The residue to look at first here is a phenylalanine in a loop near the front end of the target, a big aromatic side chain among glycines and greasy neighbors. The target is an oxidoreductase C-terminal domain-containing protein from Actinomycetes, and the binder is a nanobody.

Target sequence: MPYVWSDQFGLKIQVAGRTDLADEVVPLHGDGLDGGPVRGTVVGYFAGGELVAVAAFGAARYLPRYRSLVAAGAGPAAVSAVAGELRSAATR

Starting nanobody: QVQLQESGGGLVQSGGSLRLSCAASRNNVLILAWGWYRQAPGNQRELVASINFEGITNYVDSVKGRFTISRDIAENTVYLQMNSLNPEDTAVYYCKGDALLGISLNEYWGKGTQVTVSS

The predicted pose of the binder on its target:
């Protein structure tokens, strides 16, 4: 998985898919888009209601599932279901 | 292509205040860090203030207590509130954004806005 190291945050940023295709960026995990900790943040990139990319900030464990959803062109309902599943697993 | 656009510069009396704004042209770009820089004629461009995605700020000593950087993540916009301005603050002010595009972190610069402080 290609990545860039962020000296500013001390973590890897990993991306699956094509962020340049997107018309909307939304949070999937974590609070980084809301001014909270960047580590553990995952953002989803949507184009026309289809997941086209995902960026993970020190959160590589989520990428296999989201990479599959990008490949499938998953819609918001499928993405939301996976996000909910992964959040429930992480609270243990 | 990311474009950054500054606004809010102008002419102000010593002791006055200005608020600079800088906005990114696209909503599909994450700006992970913002900086304000300034350049007076004949000088090198210098960092004035910076803010990262977590909200951690840094300031050059000459502006501490007078300038405040802030940002609006949802609007992809950064601000610089400049209080107690003096003639030494006269410069072109540039915003910089460190944007995530794919796996690349790229820096983008605005075109600059003139701030002139008269005595």
């Amino acid at each position: 998985m290609p990545y860039v190291w962020s000296d500013q945050f001390g973590l890897k940023i990993q991306v699956a898919g094509r962020t340049d295709l997107a018309d909307e960026v939304v949070p999937l995990h974590g609070d980084g888009l809301d001014g909270g900790p960047v580590r553990g943040t995952v953002v989803g990139y949507f184009a026309g209601g289809e997941l086209v990319a995902v960026a993970a900030f020190g959160a590589a464990r989520y990428l296999p599932r989201y990479r599959s959803l990008v490949a499938a062109g998953a819609g918001p309902a499928a993405v939301s279901a996976v996000a909910g599943e992964l959040r429930s697993a992480a609270t243990r | 292509q990311v474009q950054l656009q500054e606004s809010g510069g102008g002419l102000v009396q010593s002791g006055g205040s200005l608020r600079l704004s800088c906005a990114a042209s696209r909503n599909n770009v994450l700006i992970l860090a913002w900086g304000w820089y300034r350049q007076a004629p004949g000088n090198q461009r210098e960092l004035v203030a910076s803010i990262n995605f977590e909200g951690i700020t840094n300031y050059v000593d000459s502006v501490k207590g007078r300038f405040t950087i802030s940002r609006d993540i949802a609007e992809n916009t950064v601000y610089l509130q400049m209080n107690s301005l003096n003639p030494e603050d006269t410069a072109v002010y540039y915003c910089k954004g460190d944007a995530l595009l794919g796996i690349s972190l790229n820096e983008y610069w605005g075109k600059g806005t003139q701030v002139t402080v008269s005595s």

That phenylalanine is F9. Around it the site mixes hydrophobic residues (V4, V15, L33, V38, F57) with a polar, acidic stretch (T19, D20, D23, E24). Binder residues are numbered straight along the chain, not by an antibody scheme.

Everything below, structures and binding effects alike, was calculated; nothing was measured. Whether any of these designs really binds is unknown. The starting nanobody had no reliably predicted placement on the target, so the early candidates come with little contact evidence.

### Candidate 1: L100F

What L100F did, basically, was reduce predicted binding. L100 is a binder residue in the third CDR loop, and the swap traded a branched aliphatic side chain for a flat aromatic ring. Neither version was placed reliably, so no contacts explain the drop. A plausible guess is that the bulkier ring was harder to accommodate. The starting design stayed the best design so far.

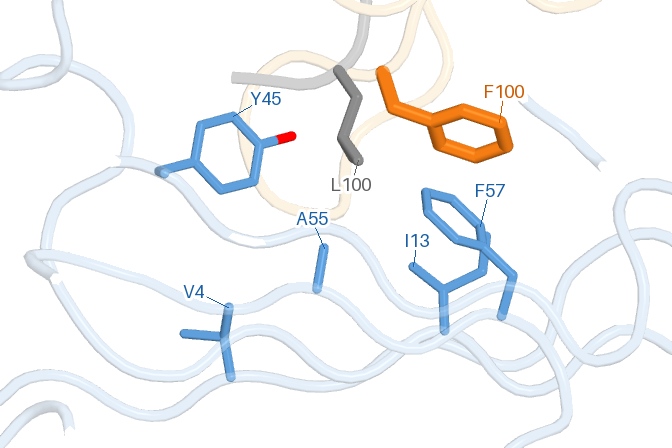
Close-up of L100F with target residues V4, I13, Y45, A55 and F57; the old side chain is gray, the new one orange and the target blue. Only one of the repeated predictions is pictured each time, with dashes for its possible hydrogen bonds; some don't hold up in repeat predictions, and the text doesn't count them.

### Candidate 2: G102R

Per the run, G102R appeared to compromise predicted binding. Also in the binder's third CDR loop, G102 has no side chain at all, and the swap put a long, positively charged one there. The model couldn't settle on a placement before or after. The sheer size of arginine may have been the problem, but that is inference. The swap was dropped.

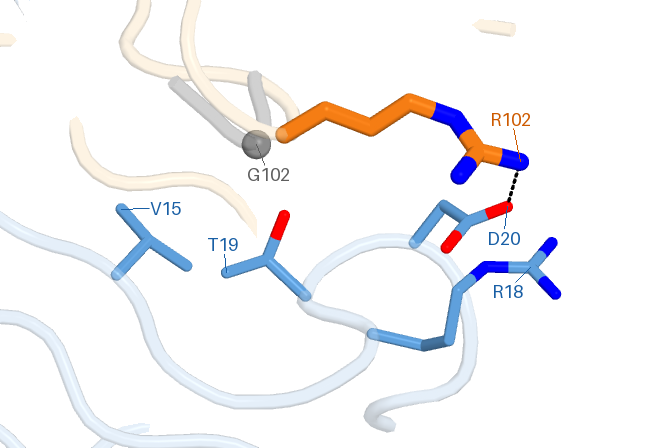
Close-up of G102R with target residues V15, R18, T19 and D20.

### Candidate 3: F53Y

The F53Y substitution reduced predicted affinity for the target. F53 is in the binder's second CDR loop, and tyrosine keeps the ring while adding a polar hydroxyl. With no dependable pose for either form, the contacts are silent. The added polarity may have been unwelcome near hydrophobic target residues. The best design so far still carried F53.

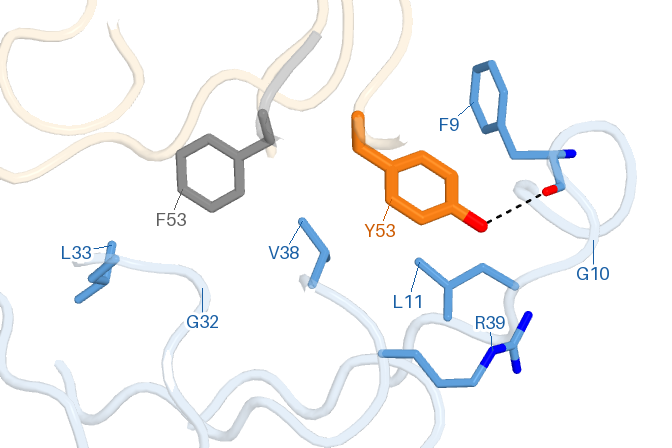
Close-up of F53Y with target residues F9, G10, L11, G32, L33, V38 and R39.

### Candidate 4: N52D

Under N52D, predicted affinity for the target went down. This residue neighbors F53 in the binder's second CDR loop. The swap kept the size almost the same but replaced a neutral amide with a negative charge. Neither version had a trustworthy pose, so the charge is only the likeliest suspect. N52 was kept.

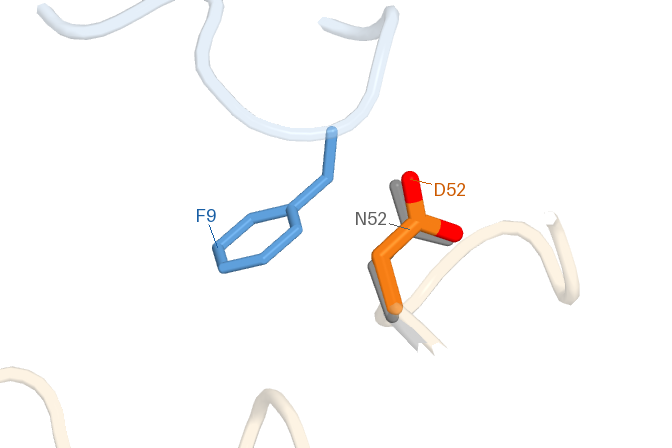
Close-up of N52D with target residue F9, the old binder laid onto the new pose.

### Candidate 5: N52E

What N52E did, basically, was reduce predicted binding. It brought the same negative charge to binder position 52 on a side chain one carbon longer than aspartate. Again there was no solid placement on either side of the comparison. Since D and E both lost ground, a dislike of negative charge here is a reasonable inference, though not a demonstrated one. N52 stayed.

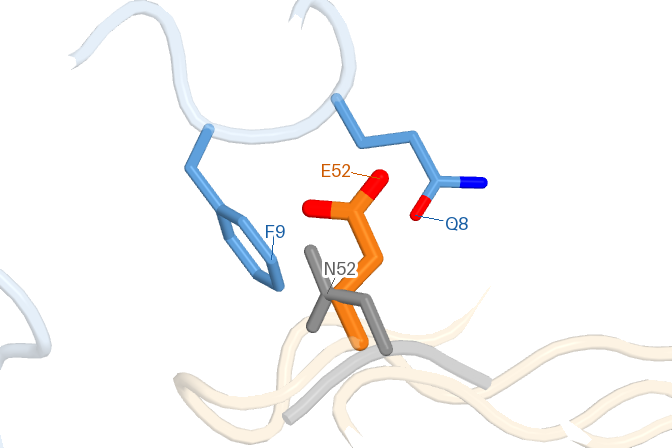
Close-up of N52E with target residues Q8 and F9.

### Candidate 6: L100Y

Per the run, L100Y appeared to compromise predicted binding. This was a second aromatic at binder position 100, now with a hydroxyl as well. The contacts remained unresolved before and after. Both aromatics tried here did worse than leucine, which fits the idea that a large ring sat poorly at this spot. L100 was carried forward.

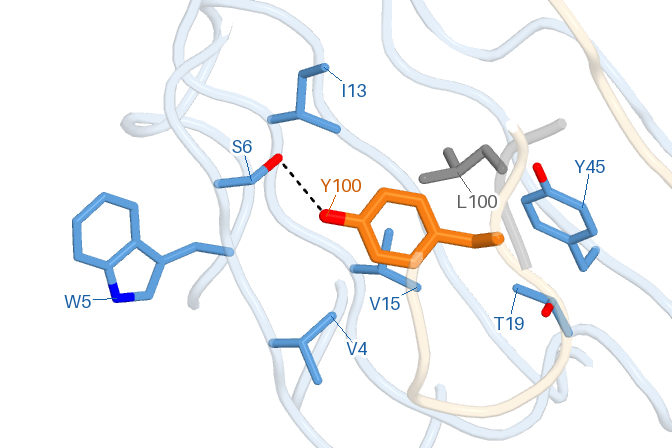
Close-up of L100Y with target residues V4, W5, S6, I13, V15, T19 and Y45.

### Candidate 7: L30S

The L30S substitution reduced predicted affinity for the target. L30 belongs to the binder's first CDR loop, and serine is both smaller and polar, so the swap removed most of a hydrophobic side chain. No firm pose showed what L30 had been touching. The loss of greasy surface is the simplest explanation, offered as an inference. L30 remained.

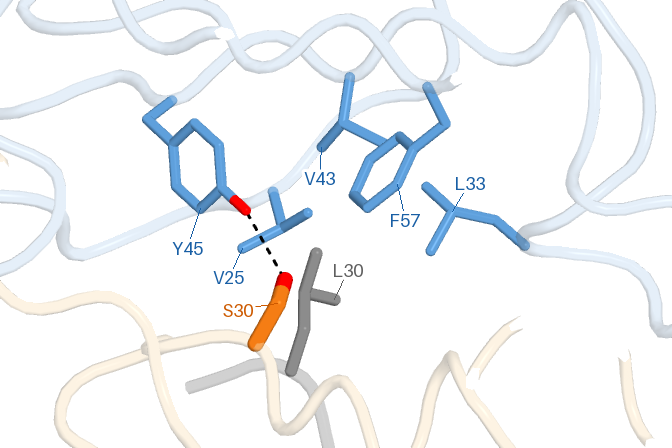
Close-up of L30S with target residues V25, L33, V43, Y45 and F57.

### Candidate 8: L32R

Under L32R, predicted affinity for the target went down. Two residues along the same first CDR loop, the swap turned a hydrophobic leucine into a long, positively charged arginine. The model gave no usable contacts for either. Putting a charge where a greasy side chain had been may well have cost something. The best design so far was still the starting one.

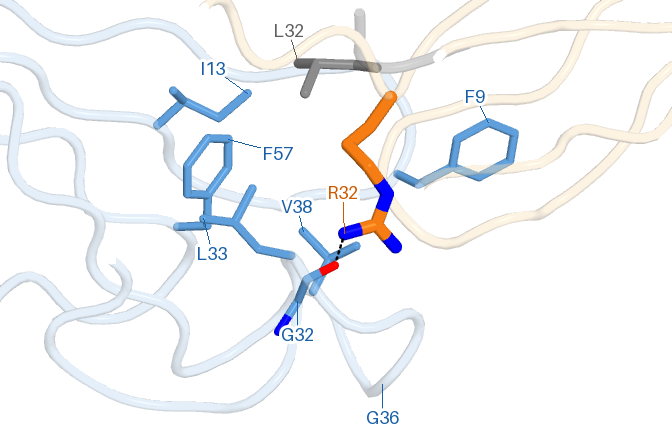
Close-up of L32R with target residues F9, I13, G32, L33, G36, V38 and F57.

### Candidate 9: I103M

What I103M did, basically, was leave predicted binding about as it was. Position 103 is in the binder's third CDR loop, and both side chains are hydrophobic. I103 had no dependable contacts to compare with, while M103 was modelled against the target's P2. Similar greasy character probably explains the similar result. With no clear gain, I103 was kept.

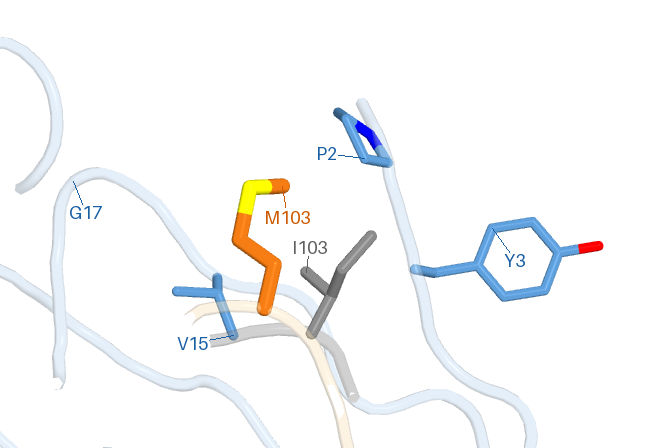
Close-up of I103M with target residues P2, Y3, V15 and G17.

### Candidate 10: L30I

Per the run, L30I appeared to be roughly neutral for predicted binding. The swap, back at binder position 30, only moved a branch point within a side chain of the same size. Neither form was confidently placed. Set beside the serine result, this suggests that hydrophobic bulk mattered more here than its exact shape. L30 stayed in the best design so far.

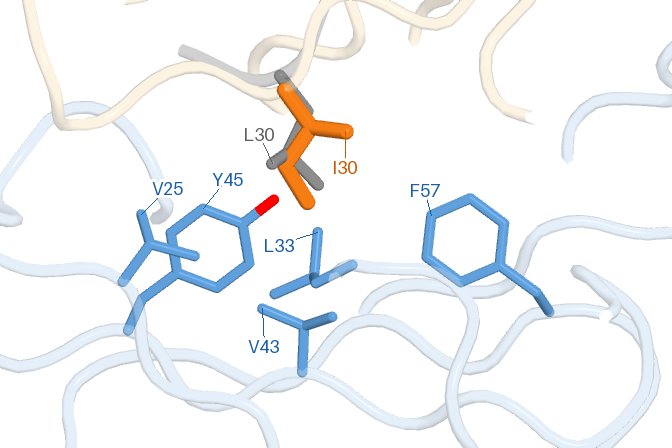
Close-up of L30I with target residues V25, L33, V43, Y45 and F57.

### Candidate 11: F53M

The F53M substitution greatly enhanced predicted affinity for the target. At binder position 53 it replaced a rigid aromatic ring with a slim, flexible, still hydrophobic chain. F53 had no reliable contacts; M53 was placed against the target's G32, L33 and V38. Methionine's flexibility may have let it settle among those residues. F53M was carried forward as the new best design so far.

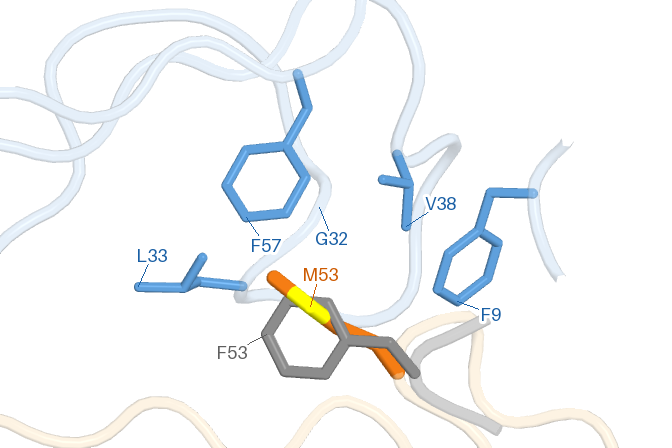
Close-up of F53M with target residues F9, G32, L33, V38 and F57.

### Candidate 12: I103T

Under I103T, predicted affinity for the target went down. I103 had been packed against the target's P2, Y3 and V15. T103 kept only faint contact with P2, V4, V15 and G17. Other contacts shifted both ways: binder residues N28, L30 and L100 picked up D23, L33 and V15, while L30, E54 and L105 let go of V43, P37 and V4. Threonine is smaller in hydrophobic surface and more polar, which probably explains the weaker packing. I103 was kept.

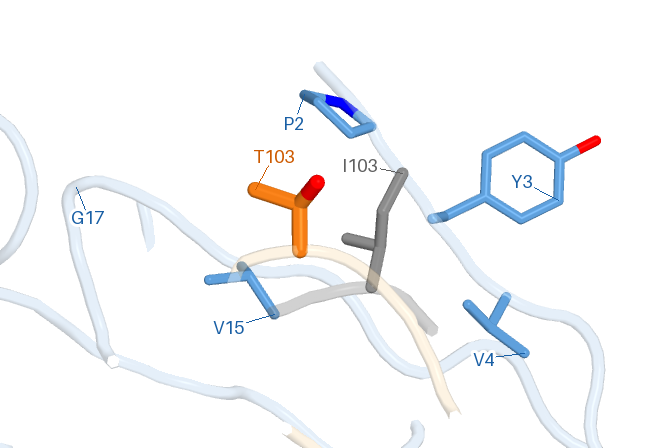
Close-up of I103T with target residues P2, Y3, V4, V15 and G17.

### Candidate 13: N28T

What N28T did, basically, was boost predicted binding. N28, in the binder's first CDR loop, had hydrogen-bonded through its side chain to the backbone of the target's T19 and D20, and touched A22. T28 gave up those bonds but packed along A22, D23, E24 and V25. Elsewhere, binder I73 gained D34 and I103 lost Y3. The broader packing may have outweighed the lost bonds. N28T joined F53M in the best design so far.

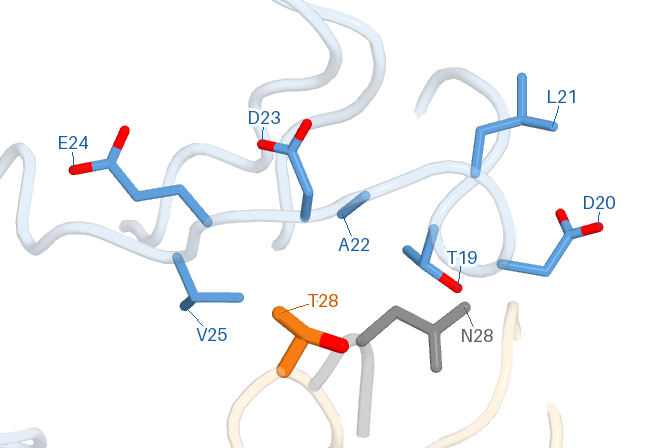
Close-up of N28T with target residues T19, D20, L21, A22, D23, E24 and V25.

### Candidate 14: E54D

Per the run, E54D appeared to compromise predicted binding. In the binder's second CDR loop, E54 had packed on the target's F9, P37 and V38, with a side-chain hydrogen bond to the backbone of V38. D54 held on to F9 and V38 but lost P37 and that bond, and neighboring M53 lost L33. The charge was unchanged, so the shorter reach is the likely culprit. E54 stayed.

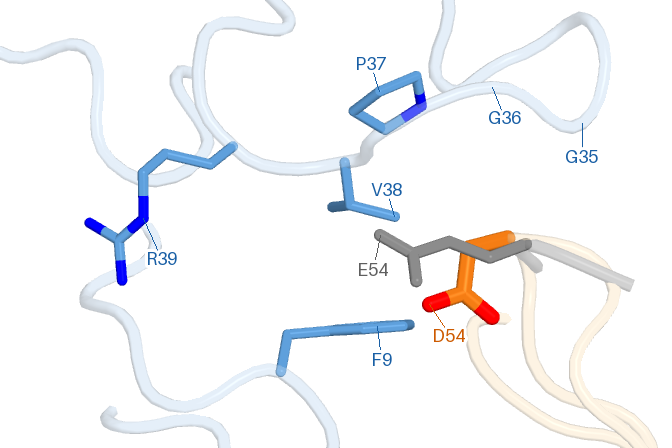
Close-up of E54D with target residues F9, G35, G36, P37, V38 and R39.

### Candidate 15: L101R

The L101R substitution reduced predicted affinity for the target. L101, in the binder's third CDR loop, had only a glancing contact with the target's T19, and R101 had the same. The contacts therefore don't account for the drop. Swapping a hydrophobic residue for a charged one may have carried a cost that they don't show. L101 was kept.

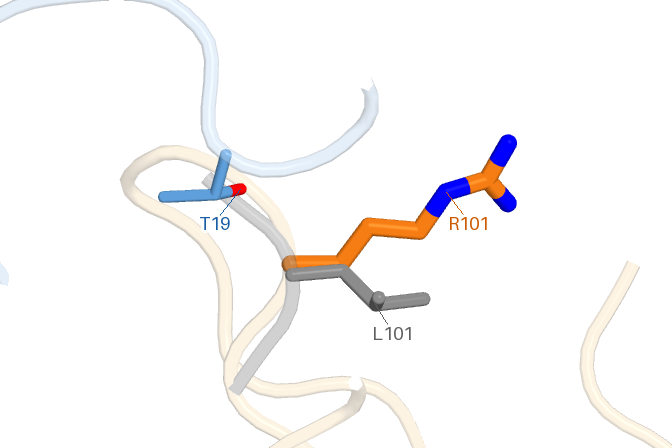
Close-up of L101R with target residue T19.

### Candidate 16: M53V

Under M53V, predicted affinity for the target went down sharply. M53 had packed on the target's F9, G32, L33 and V38. With valine there, the model no longer offered a placement worth trusting, so the new contacts can't be read. Valine is hydrophobic too, but shorter and stiffer, so it probably couldn't cover the same ground. M53 remained in the best design so far.

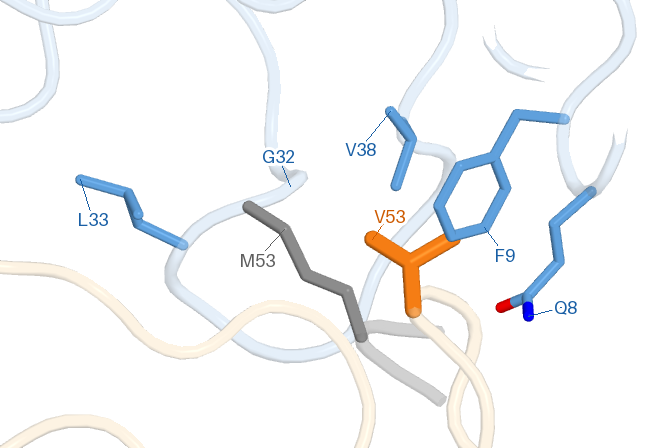
Close-up of M53V with target residues Q8, F9, G32, L33 and V38, the variant laid onto the earlier design's pose.

### Candidate 17: G102N

What G102N did, basically, was boost predicted binding. G102 had offered one hydrogen bond, from its backbone to the target's T19. N102 kept it and added side-chain hydrogen bonds to the backbone and side chains of T19 and D20, plus packing on D20. Binder R26 and T28 also gained hydrogen bonds to the backbone of A22, and L30 gained L33. A compact polar side chain seems to suit this polar patch. G102N was carried forward.

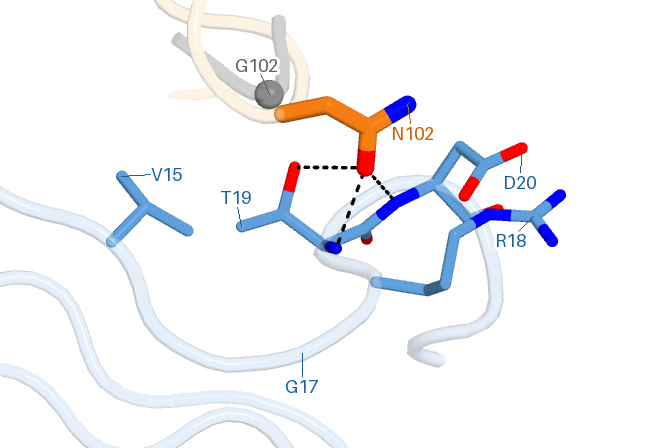
Close-up of G102N with target residues V15, G17, R18, T19 and D20.

### Where it ended up

The overall best was the design carrying F53M, N28T and G102N. It was predicted to bind far better than the starting nanobody, and its modelled interface was a confident one.

Final nanobody: QVQLQESGGGLVQSGGSLRLSCAASRNTVLILAWGWYRQAPGNQRELVASINMEGITNYVDSVKGRFTISRDIAENTVYLQMNSLNPEDTAVYYCKGDALLNISLNEYWGKGTQVTVSS

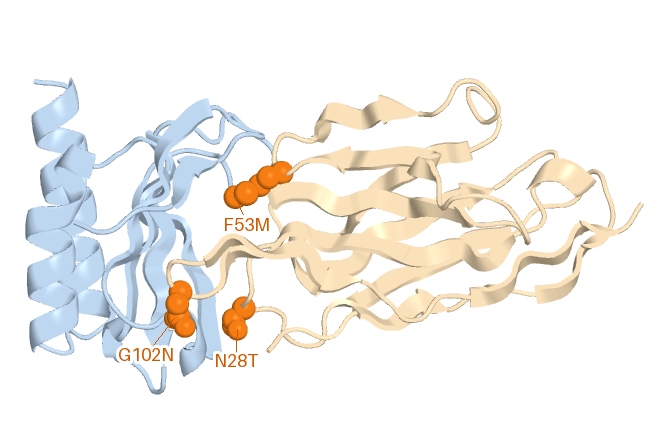
The whole final complex, target pale blue and binder pale orange, with the side chains that differ from the start as orange spheres.

### What this target wants from a binder

The predictions favor a hydrophobic center with polar contacts at the edge. Around F9, G32, L33 and V38, they favor a long, flexible, greasy side chain at binder position 53: methionine beat phenylalanine and valine by a wide margin, and tyrosine did worse than phenylalanine. Beside it, keep glutamate at 54 for its reach to P37 and V38, and avoid negative charge at 52.

Keep positions 30 and 32 hydrophobic; in the final model they cover L33, V43, F9 and F57. Leucine and isoleucine were about equal at 30. Position 103 also wants a greasy side chain, near P2, Y3 and V15, with isoleucine and methionine similar and threonine worse. At 100, leucine is favored over large aromatics.

Along T19 to V25, the predictions favor small polar side chains: asparagine at 102 for T19 and D20, threonine at 28 for the A22 to V25 stretch. Avoid arginine at 102, and at 101 too, though the reason there is unclear. R26, I73 and L105 also touch the target in the final model, but were never varied, so their importance is untested.